The starting design is an antibody Fv modelled against an ABM domain-containing protein from the Bacteroidota/Chlorobiota group. Its structures and binding outcomes, like those of every variant, come from prediction rather than measurement.

Target sequence: MGKVVFSIRYEVLEDKLEDYFDVIRELKNIIDAEELEDYKVYKVHGKKNQFAELYTFASQEAYDNFDDDPDERVDILMSKLSDLLKPGTSEYLTLKEI

Starting design: VH: QVQLQQPGAELVRPGASVKLSCKASGYISNFAIINWFKQRPDQGLEWIGRILWGFEATHYNQKFKDKAILTVDRSSSTAYMQLSSLTSEDSAVYYCTRNKELGDPNSALGYWGQGTSVTVSS VL: DVVMTQTPLSLPVSLGDQASISCRSSQTVEDDDGITYLHWYLQKPGQSPKLLIYKVSNRDSGVPDRFSGSGSGTDFTLKISRVEAEDLGVYFCSQSLEDPPTFGGGTKLEIK

Computed backbone of the complex, before any changes:
């Protein structure tokens, strides 16, 4: 059983880009959980205002346990992030390592 | 553990819209997927669509694409389904559910609200 | 859409009997990793459905071991080794590999 990656790709509202980068910076600083092996955020090459977050877990069980006892600060930041996204542009995939 | 709370009944007029609520009584993960189902006694359970809690990524059954709109209000811990242009065909019990496995749209449905009975009066 | 066909539609039993419910899918519901997305739910009168068995044979938390699931391909079975009064209601199989996820028409487990 390999690693599991949750990927979420979206477009950020053009006038909210600075707020988005502030939220991501703070998320990167504080997101830390035993279940979460890695958290990376990418700009989509060749596109405007499009980004992807990748959450890496050691297993599906780790992923399922990741958010059982959440850090309230992380939850607040994710709530802020959701308000910055262009509606209807979010796409996600759960990926399993081969 | 999350519990999903739905109002028991809604009585609405033909042609109107209704917004059905699904309130999480505890913490619900940003990676949770909320599905919505329609149940009529003679037609079983039909999937309407799903929404990813933290990012509002939606997928709809094509049959309901022009009927239903799914949203989340994180501040009130409530998912919503708005049904428009109501007819007697929309009279049913509507359930919200959360997937058992986070971030997996193929997951079994581990948590169910108690359902809202919508009656469209003629 | 993947059609889920359950038999029987009604299953009268005496308490203590073994019960067996069949589910057939119109196509396989197995992903490339060999995972079969076939699940079983129980809906008691006046209640919402509750998950019993997921991915063919895995019991959900709190489900008694008298419930077991099996099957492969397109043919699946739910068995109850000794029916108790709290087991009465409508059983649904469901697939969740293909959108839209779909349910069988249900099997009503009822007293003779």
């Amino acid at each position: 059983m390999g690693k599991v990656v949750f990927s979420i790709r979206y477009e950020v509202l053009e006038d909210k880009l600075e707020d988005y980068f502030d939220v991501i910076r703070e998320l990167k600083n504080i997101i830390d959980a035993e279940e979460l092996e890695d958290y990376k955020v990418y700009k989509v090459h060749g596109k405007k205002n499009q980004f992807a977050e990748l959450y890496t877990f050691a297993s599906q069980e780790a992923y399922d346990n990741f958010d059982d006892d959440p850090d309230e600060r992380v939850d607040i930041l994710m709530s802020k992030l959701s308000d910055l996204l262009k509606p209807g542009t979010s796409e996600y995939l759960t990926l399993k390592e081969i | 553990q999350v519990q999903l709370q739905q109002p028991g009944a809604e009585l609405v007029r033909p042609g109107a819209s209704v917004k059905l609520s699904c309130k999480a009584s505890g913490y619900i993960s940003n990676f949770a997927i909320i599905n919505w189902f329609k149940q009529r006694p003679d037609q079983g359970l039909e999937w309407i669509g799903r929404i990813l809690w933290g990012f509002e990524a939606t997928h709809y059954n094509q049959k309901f694409k022009d009927k239903a709109i799914l949203t989340v209000d994180r501040s009130s811990s409530t998912a919503y389904m708005q049904l428009s242009s109501l007819t007697s065909e929309d009279s049913a019990v509507y359930y919200c559910t959360r997937n058992k496995e986070l971030g997996d749209p193929n997951s079994a449905l581990g948590y169910w609200g108690q359902g809202t009975s919508v009656t469209v009066s003629s | 859409d993947v059609v889920m066909t359950q038999t029987p539609l009604s299953l009268p039993v005496s308490l203590g009997d073994q019960a067996s419910i069949s589910c057939r899918s119109s196509q396989t519901v197995e992903d490339d990793d060999g995972i079969t997305y076939l699940h079983w739910y129980l809906q008691k009168p006046g209640q919402s459905p509750k998950l019993l068995i997921y991915k063919v044979s895995n019991r959900d938390s709190g489900v008694p071991d008298r419930f077991s699931g099996s099957g492969s391909g397109t043919d699946f079975t739910l068995k109850i080794s000794r029916v108790e009064a709290e087991d009465l209601g409508v059983y649904f199989c469901s697939q969740s590999l293909e959108d839209p996820p779909t349910f069988g028409g249900g099997t009503k487990l009822e007293i003779k």

Numbering is sequential along each chain. Binder residues are marked HC (heavy chain) or LC (light chain), and unmarked residues belong to the target.

The Fv initially sits on the target through its heavy chain. CDR-H1 reaches the loop around D67 and sets HC F31 against F6, Y55, Y63 and F66. CDR-H2 lies over strand residues I8, Y10 and Y92, while CDR-H3 meets D64 and T94. From the framework, HC R74 forms a salt bridge with D75. Each variant is built on the incumbent, the best design so far, and judged against it.

The first variant combines HC G54L in CDR-H2 with HC L102N in CDR-H3. The glycine only grazes S82, and the leucine rests on D64. The pair is predicted to enhance binding and becomes the incumbent. HC L54 now packs against the helical residues M78 and S82, HC N102 lies on Y63, and HC F55 reaches L85. Added hydrophobic burial and a more polar residue near an aspartate could both help, but their contributions cannot be separated.

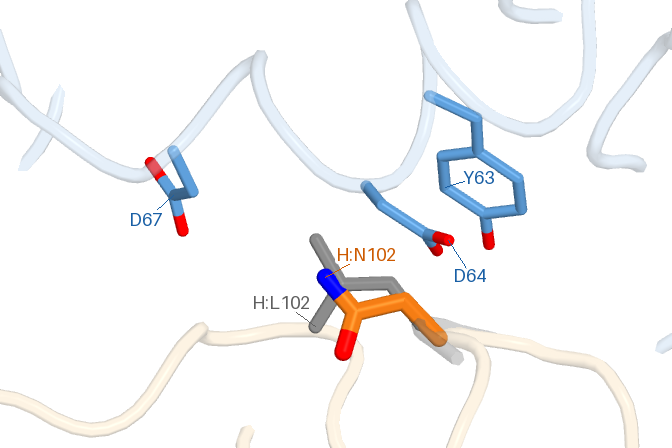
HC L102N with target Y63, D64 and D67, showing, as in every close-up, the old side chain in gray, the new one in orange and target residues in blue. Here and below, any dashes link polar atoms that lie close in one sampled model; the text follows the consensus of the predictions, so the two can differ.

HC I33L alters a CDR-H1 residue that leans on Y92. Introduced into this binder, it is a neutral change for predicted binding and is not kept. Leucine makes the same contact, suggesting that the tyrosine accepts either branching pattern.

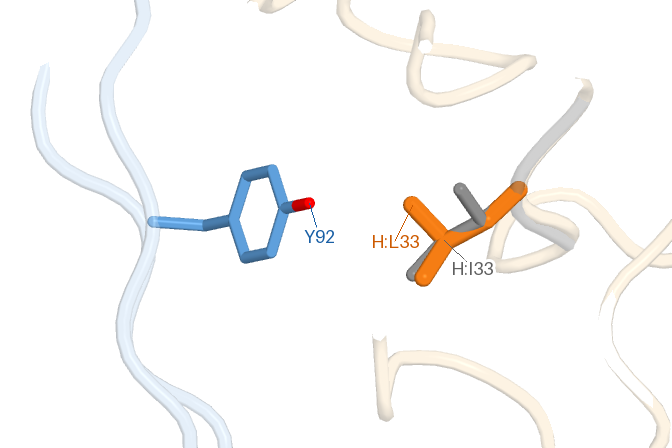
HC I33L with target Y92.

HC Y27G removes a CDR-H1 ring that packs on D67 and P70 and hydrogen-bonds to D67. The model expects binding to hold, and the incumbent stands. Glycine has no persistent contact, while HC L54 gains I8 and HC F55 gains L81 and S82. Either the tyrosine contributes little or these gains offset its loss.

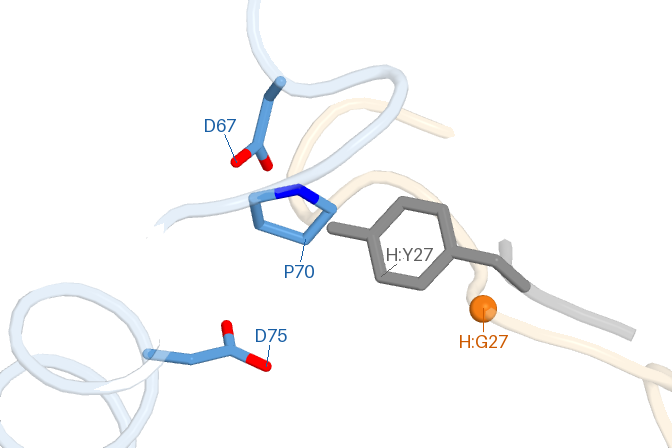
HC Y27G with target D67, P70 and D75.

HC Y27N exchanges the same tyrosine, with its D67 and P70 contacts, for a small amide. For this variant, the modelled interface binds about as well, so tyrosine stays. Asparagine merely brushes P70, and the same CDR-H2 contacts appear, again implying that the ring is dispensable.

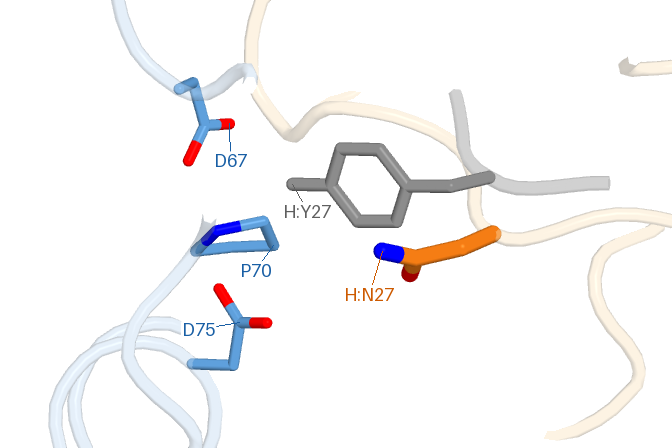
HC Y27N with target D67, P70 and D75.

HC R50P in CDR-H2 is paired with HC G103D in CDR-H3. The arginine scarcely meets Y92, and the glycine backbone hydrogen-bonds to T94. Versus the incumbent, the pair is predicted to bind worse and is discarded. Proline remains marginal to Y92, HC H59 loses that residue, and the aspartate shifts to Y63, packing on it and forming a backbone hydrogen bond. Proline may strain the base of its loop, or the carboxylate may suit this aromatic and acidic surface poorly.

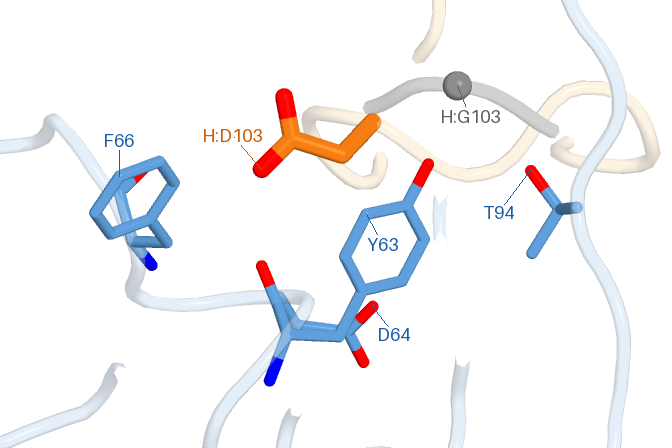
HC G103D with target Y63, D64, F66 and T94.

HC K100P concerns a CDR-H3 lysine with no lasting target contact. The prediction is essentially no effect on binding, and the replacement is dropped. Proline also stays clear of the target, although HC N102 gains a hydrogen bond to the Y63 backbone. The loop apparently tolerates the added rigidity.

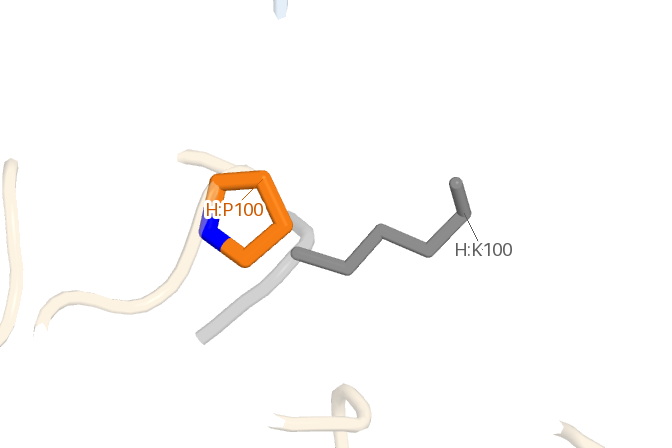
HC K100P, with no target residue close enough to be drawn.

HC G103F places an aromatic ring where the glycine backbone bonds to T94. In this binder, it is a large improvement for predicted binding and gives a new incumbent. The T94 bond disappears, and phenylalanine packs among F6, F57, Y63 and F66. It probably fills a hydrophobic pocket that glycine leaves vacant, shielding the target's rings from water. CDR-H1 also adjusts, with HC Y27, HC S29 and HC F31 engaging D68.

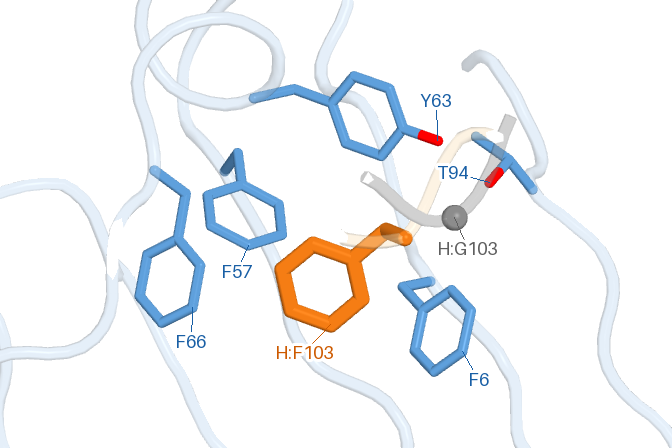
HC G103F with target F6, F57, Y63, F66 and T94.

HC E101R reverses the charge of a CDR-H3 residue lying against D64. The model expects binding to stay level, so glutamate remains. Arginine packs on Y63 and D64 and hydrogen-bonds to the target backbone there, but forms no salt bridge. Losses elsewhere, including the contacts of HC F31 and HC N102 with F66, may cancel any benefit.

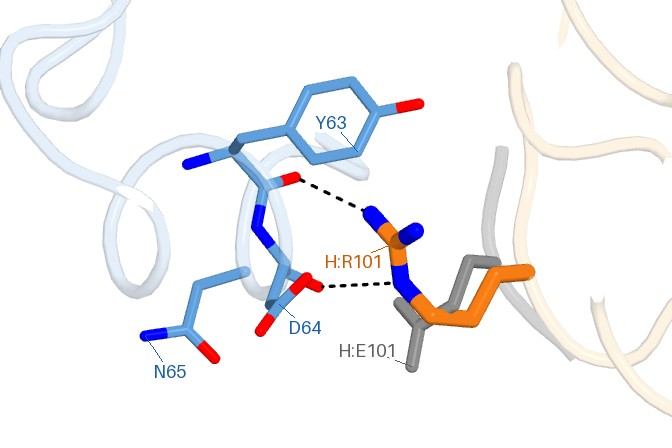
HC E101R with target Y63, D64 and N65.

HC F31I replaces the CDR-H1 ring that touches F6, Y55, F66 and D68. The resulting interface is predicted to bind far worse, and the variant is rejected. Isoleucine retains only F66. Hydrophobicity alone seems insufficient here, since the shorter, branched side chain no longer reaches the strand aromatics.

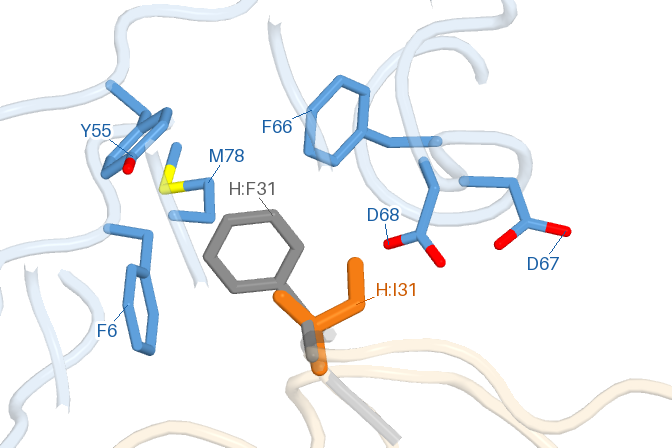
HC F31I with target F6, Y55, F66, D67, D68 and M78.

HC N30L in CDR-H1 accompanies HC A57D in CDR-H2. The asparagine lightly contacts D68, D75 and M78, while the alanine packs on S90 and Y92. Against the incumbent, predicted binding is much weaker, and neither replacement is kept. Leucine packs on D75 and M78, but CDR-H1 trades its D68 contacts for D67, and the aspartate loses Y92 and hardly meets S90. Either the rearranged loop or a charge in place of a snug methyl group could be responsible.

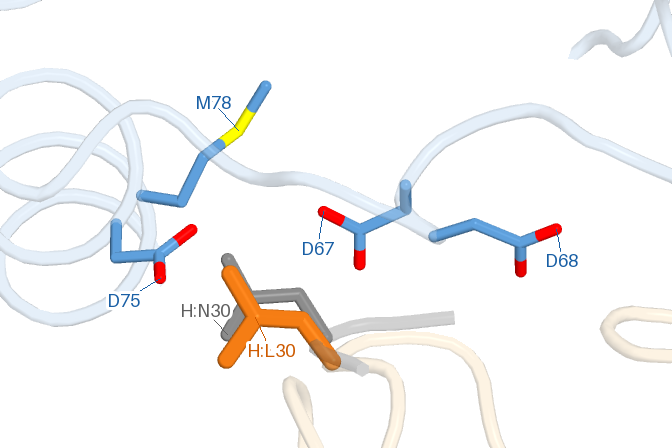
HC N30L with target D67, D68, D75 and M78.

HC L54Y enlarges the leucine that rests on M78 and S82. It is predicted to reduce binding sharply, so leucine stays. Tyrosine keeps only M78, while HC Y27 and HC S29 lose their hydrogen bonds to D68. The rigid ring may fit poorly against the helix and unsettle neighbouring loops.

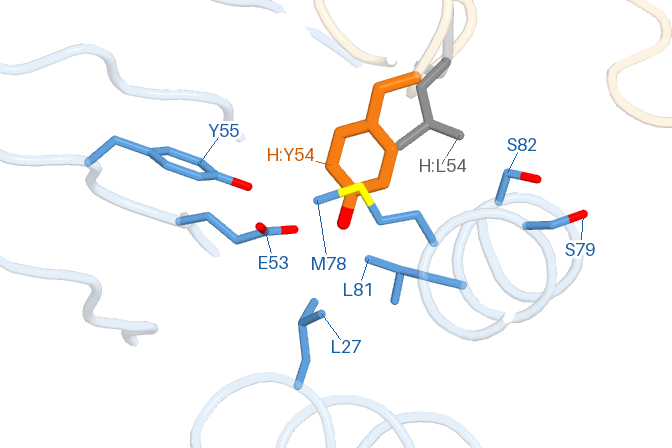
HC L54Y with target L27, E53, Y55, M78, S79, L81 and S82.

HC D104E lengthens a CDR-H3 aspartate that packs on Y63, close to the like charge of D64. Introduced here, it is neutral for computed binding and is not adopted. Glutamate hydrogen-bonds to Y63, but HC E101 loses D64 and CDR-H1 contacts shift, which seems an even exchange.

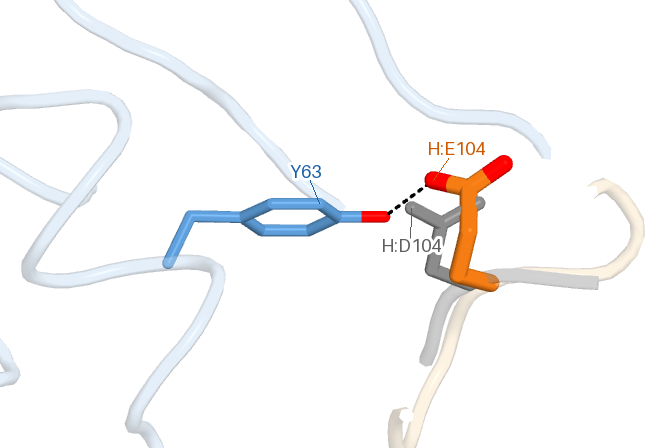
HC D104E with target Y63.

HC Y27N is tested again in the current background, where the tyrosine bonds to D68 and packs on P70. The model expects little change in binding, and the incumbent is retained. Asparagine makes no stable contact, reinforcing the view that this position is peripheral.

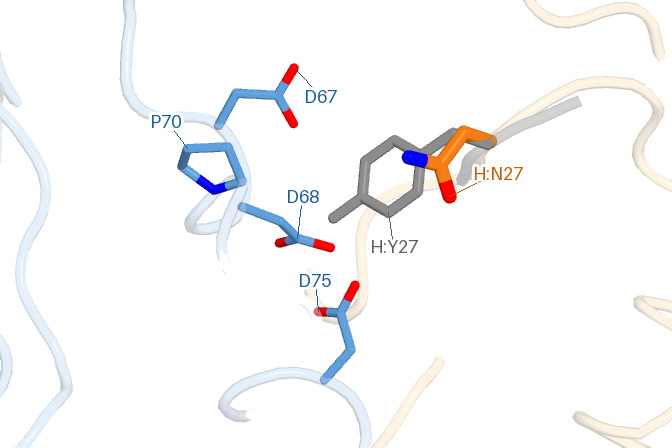
HC Y27N with target D67, D68, P70 and D75.

HC E101Y substitutes an uncharged ring for the glutamate against D64. For this variant, the interface is predicted to bind better, making it the incumbent. Tyrosine also packs on D64, so the contacts explain little. Relief of charge repulsion is plausible, but arginine removes the negative charge without benefit, suggesting that the ring's shape or neutrality also matters.

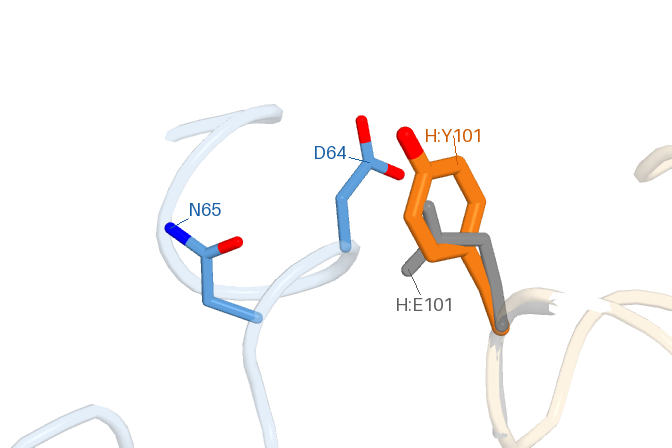
HC E101Y with target D64 and N65.

HC L54Y is now combined with HC D104S. The leucine contacts M78 and S82, and the aspartate lies on Y63 near D64. Relative to the incumbent, the pair is expected to bind far worse and is set aside. Tyrosine packs on M78, L81 and S82 and bonds to the M78 backbone, but HC F55 loses L81, and serine only skims Y63. Its earlier result alone makes tyrosine the likelier cause, leaving the effect of serine unresolved.

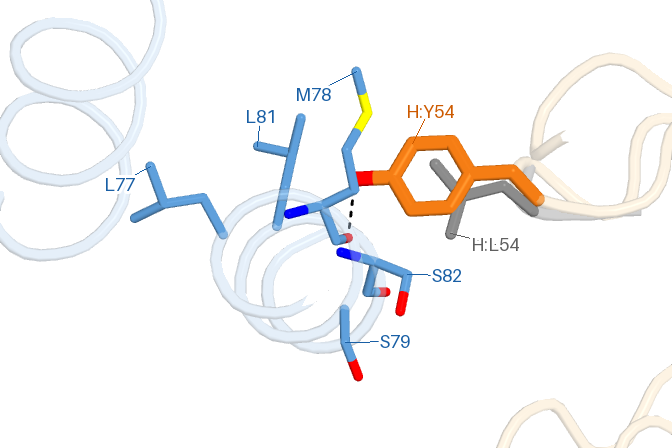
HC L54Y with target L77, M78, S79, L81 and S82.

HC N102V removes an amide that hydrogen-bonds to the F66 backbone. Predicted binding is about the same, and asparagine is kept. Valine makes only glancing contact with F66, so the bond probably adds little over hydration by water.

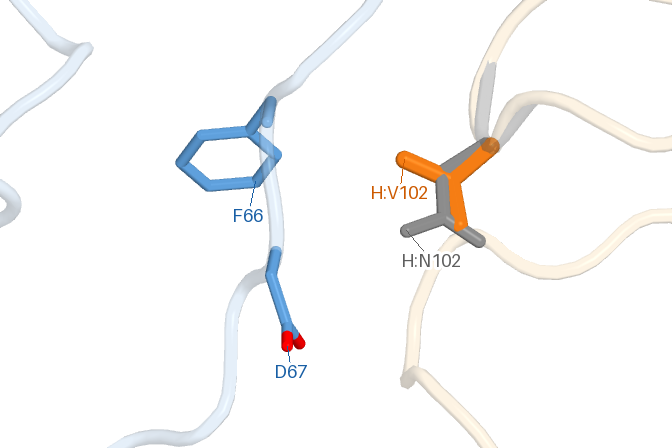
HC N102V with target F66 and D67.

HC L52V shortens a CDR-H2 leucine packed on Y92. In this binder, it is a large setback for predicted binding and is rejected. Valine still touches Y92, but HC F55 loses L81 and HC Y27 loses P70. The contacts give no full explanation, though leucine may help seat the loop against the sheet.

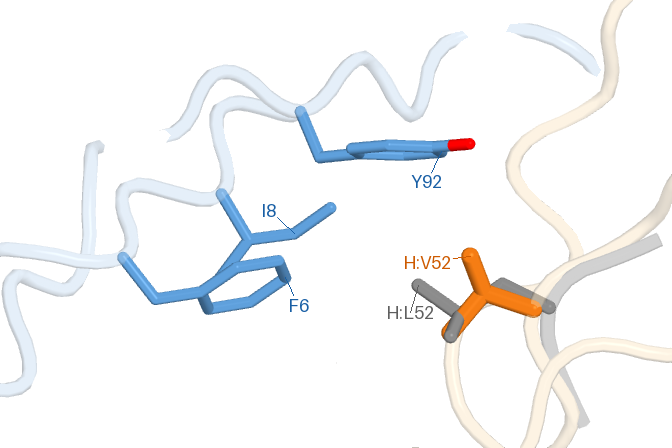
HC L52V with target F6, I8 and Y92.

HC F103Y adds a hydroxyl to the ring set among F6, F57, Y63 and F66. The model expects binding to fall, so phenylalanine remains. Tyrosine gains a backbone hydrogen bond to Y63 but loses F57, and HC N102 loses its bond to F66. The pocket probably lacks room or a polar partner for the hydroxyl.

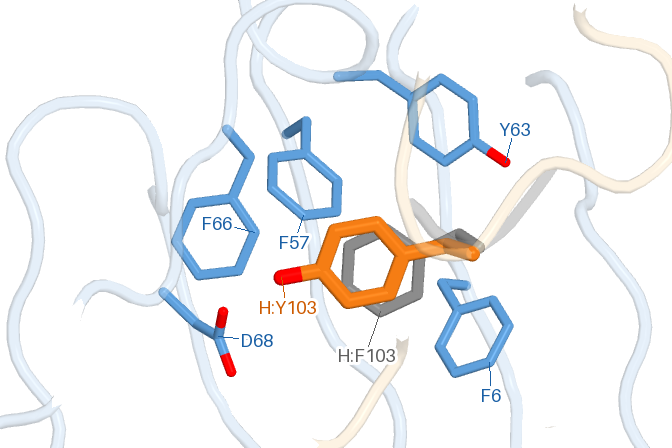
HC F103Y with target F6, F57, Y63, F66 and D68.

The best design overall carries HC G54L, HC E101Y, HC L102N and HC G103F. It is predicted to bind far better than the start, with a confidently modelled interface that includes salt bridges from HC R74 to D83 and from LC D33 to K96.

Final design: VH: QVQLQQPGAELVRPGASVKLSCKASGYISNFAIINWFKQRPDQGLEWIGRILWLFEATHYNQKFKDKAILTVDRSSSTAYMQLSSLTSEDSAVYYCTRNKYNFDPNSALGYWGQGTSVTVSS VL: DVVMTQTPLSLPVSLGDQASISCRSSQTVEDDDGITYLHWYLQKPGQSPKLLIYKVSNRDSGVPDRFSGSGSGTDFTLKISRVEAEDLGVYFCSQSLEDPPTFGGGTKLEIK

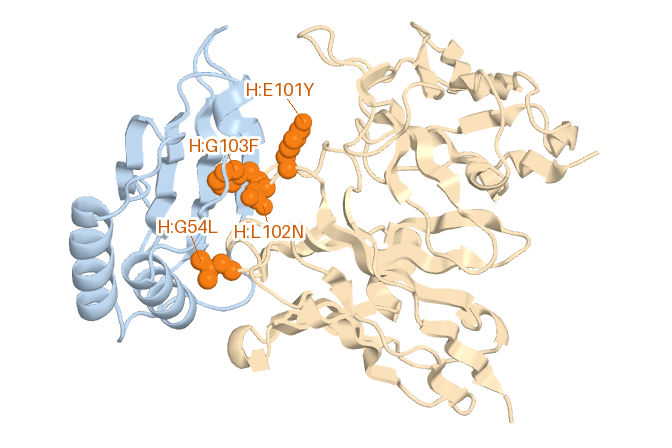
The whole final complex, with the target in pale blue, the binder in pale orange and side chains that differ from the start as orange spheres.

For this target, the predictions favor closely fitted hydrophobic side chains above all. Phenylalanines at HC 31 and HC 103 serve the aromatic cluster of F6, Y55, F57, Y63 and F66. Leucine suits both HC 52, over Y92, and HC 54, against the helix at M78 and S82, while tyrosine is preferred to either charged residue tested at HC 101 beside D64. HC 27, HC 33, HC 100, HC 102 and HC 104 tolerate the single replacements tried, and extra hydrogen bonds do not reliably improve predicted binding. The models argue against isoleucine at HC 31, valine at HC 52 and tyrosine at HC 54 or HC 103. They also disfavor HC R50P with HC G103D and HC N30L with HC A57D, although only as pairs.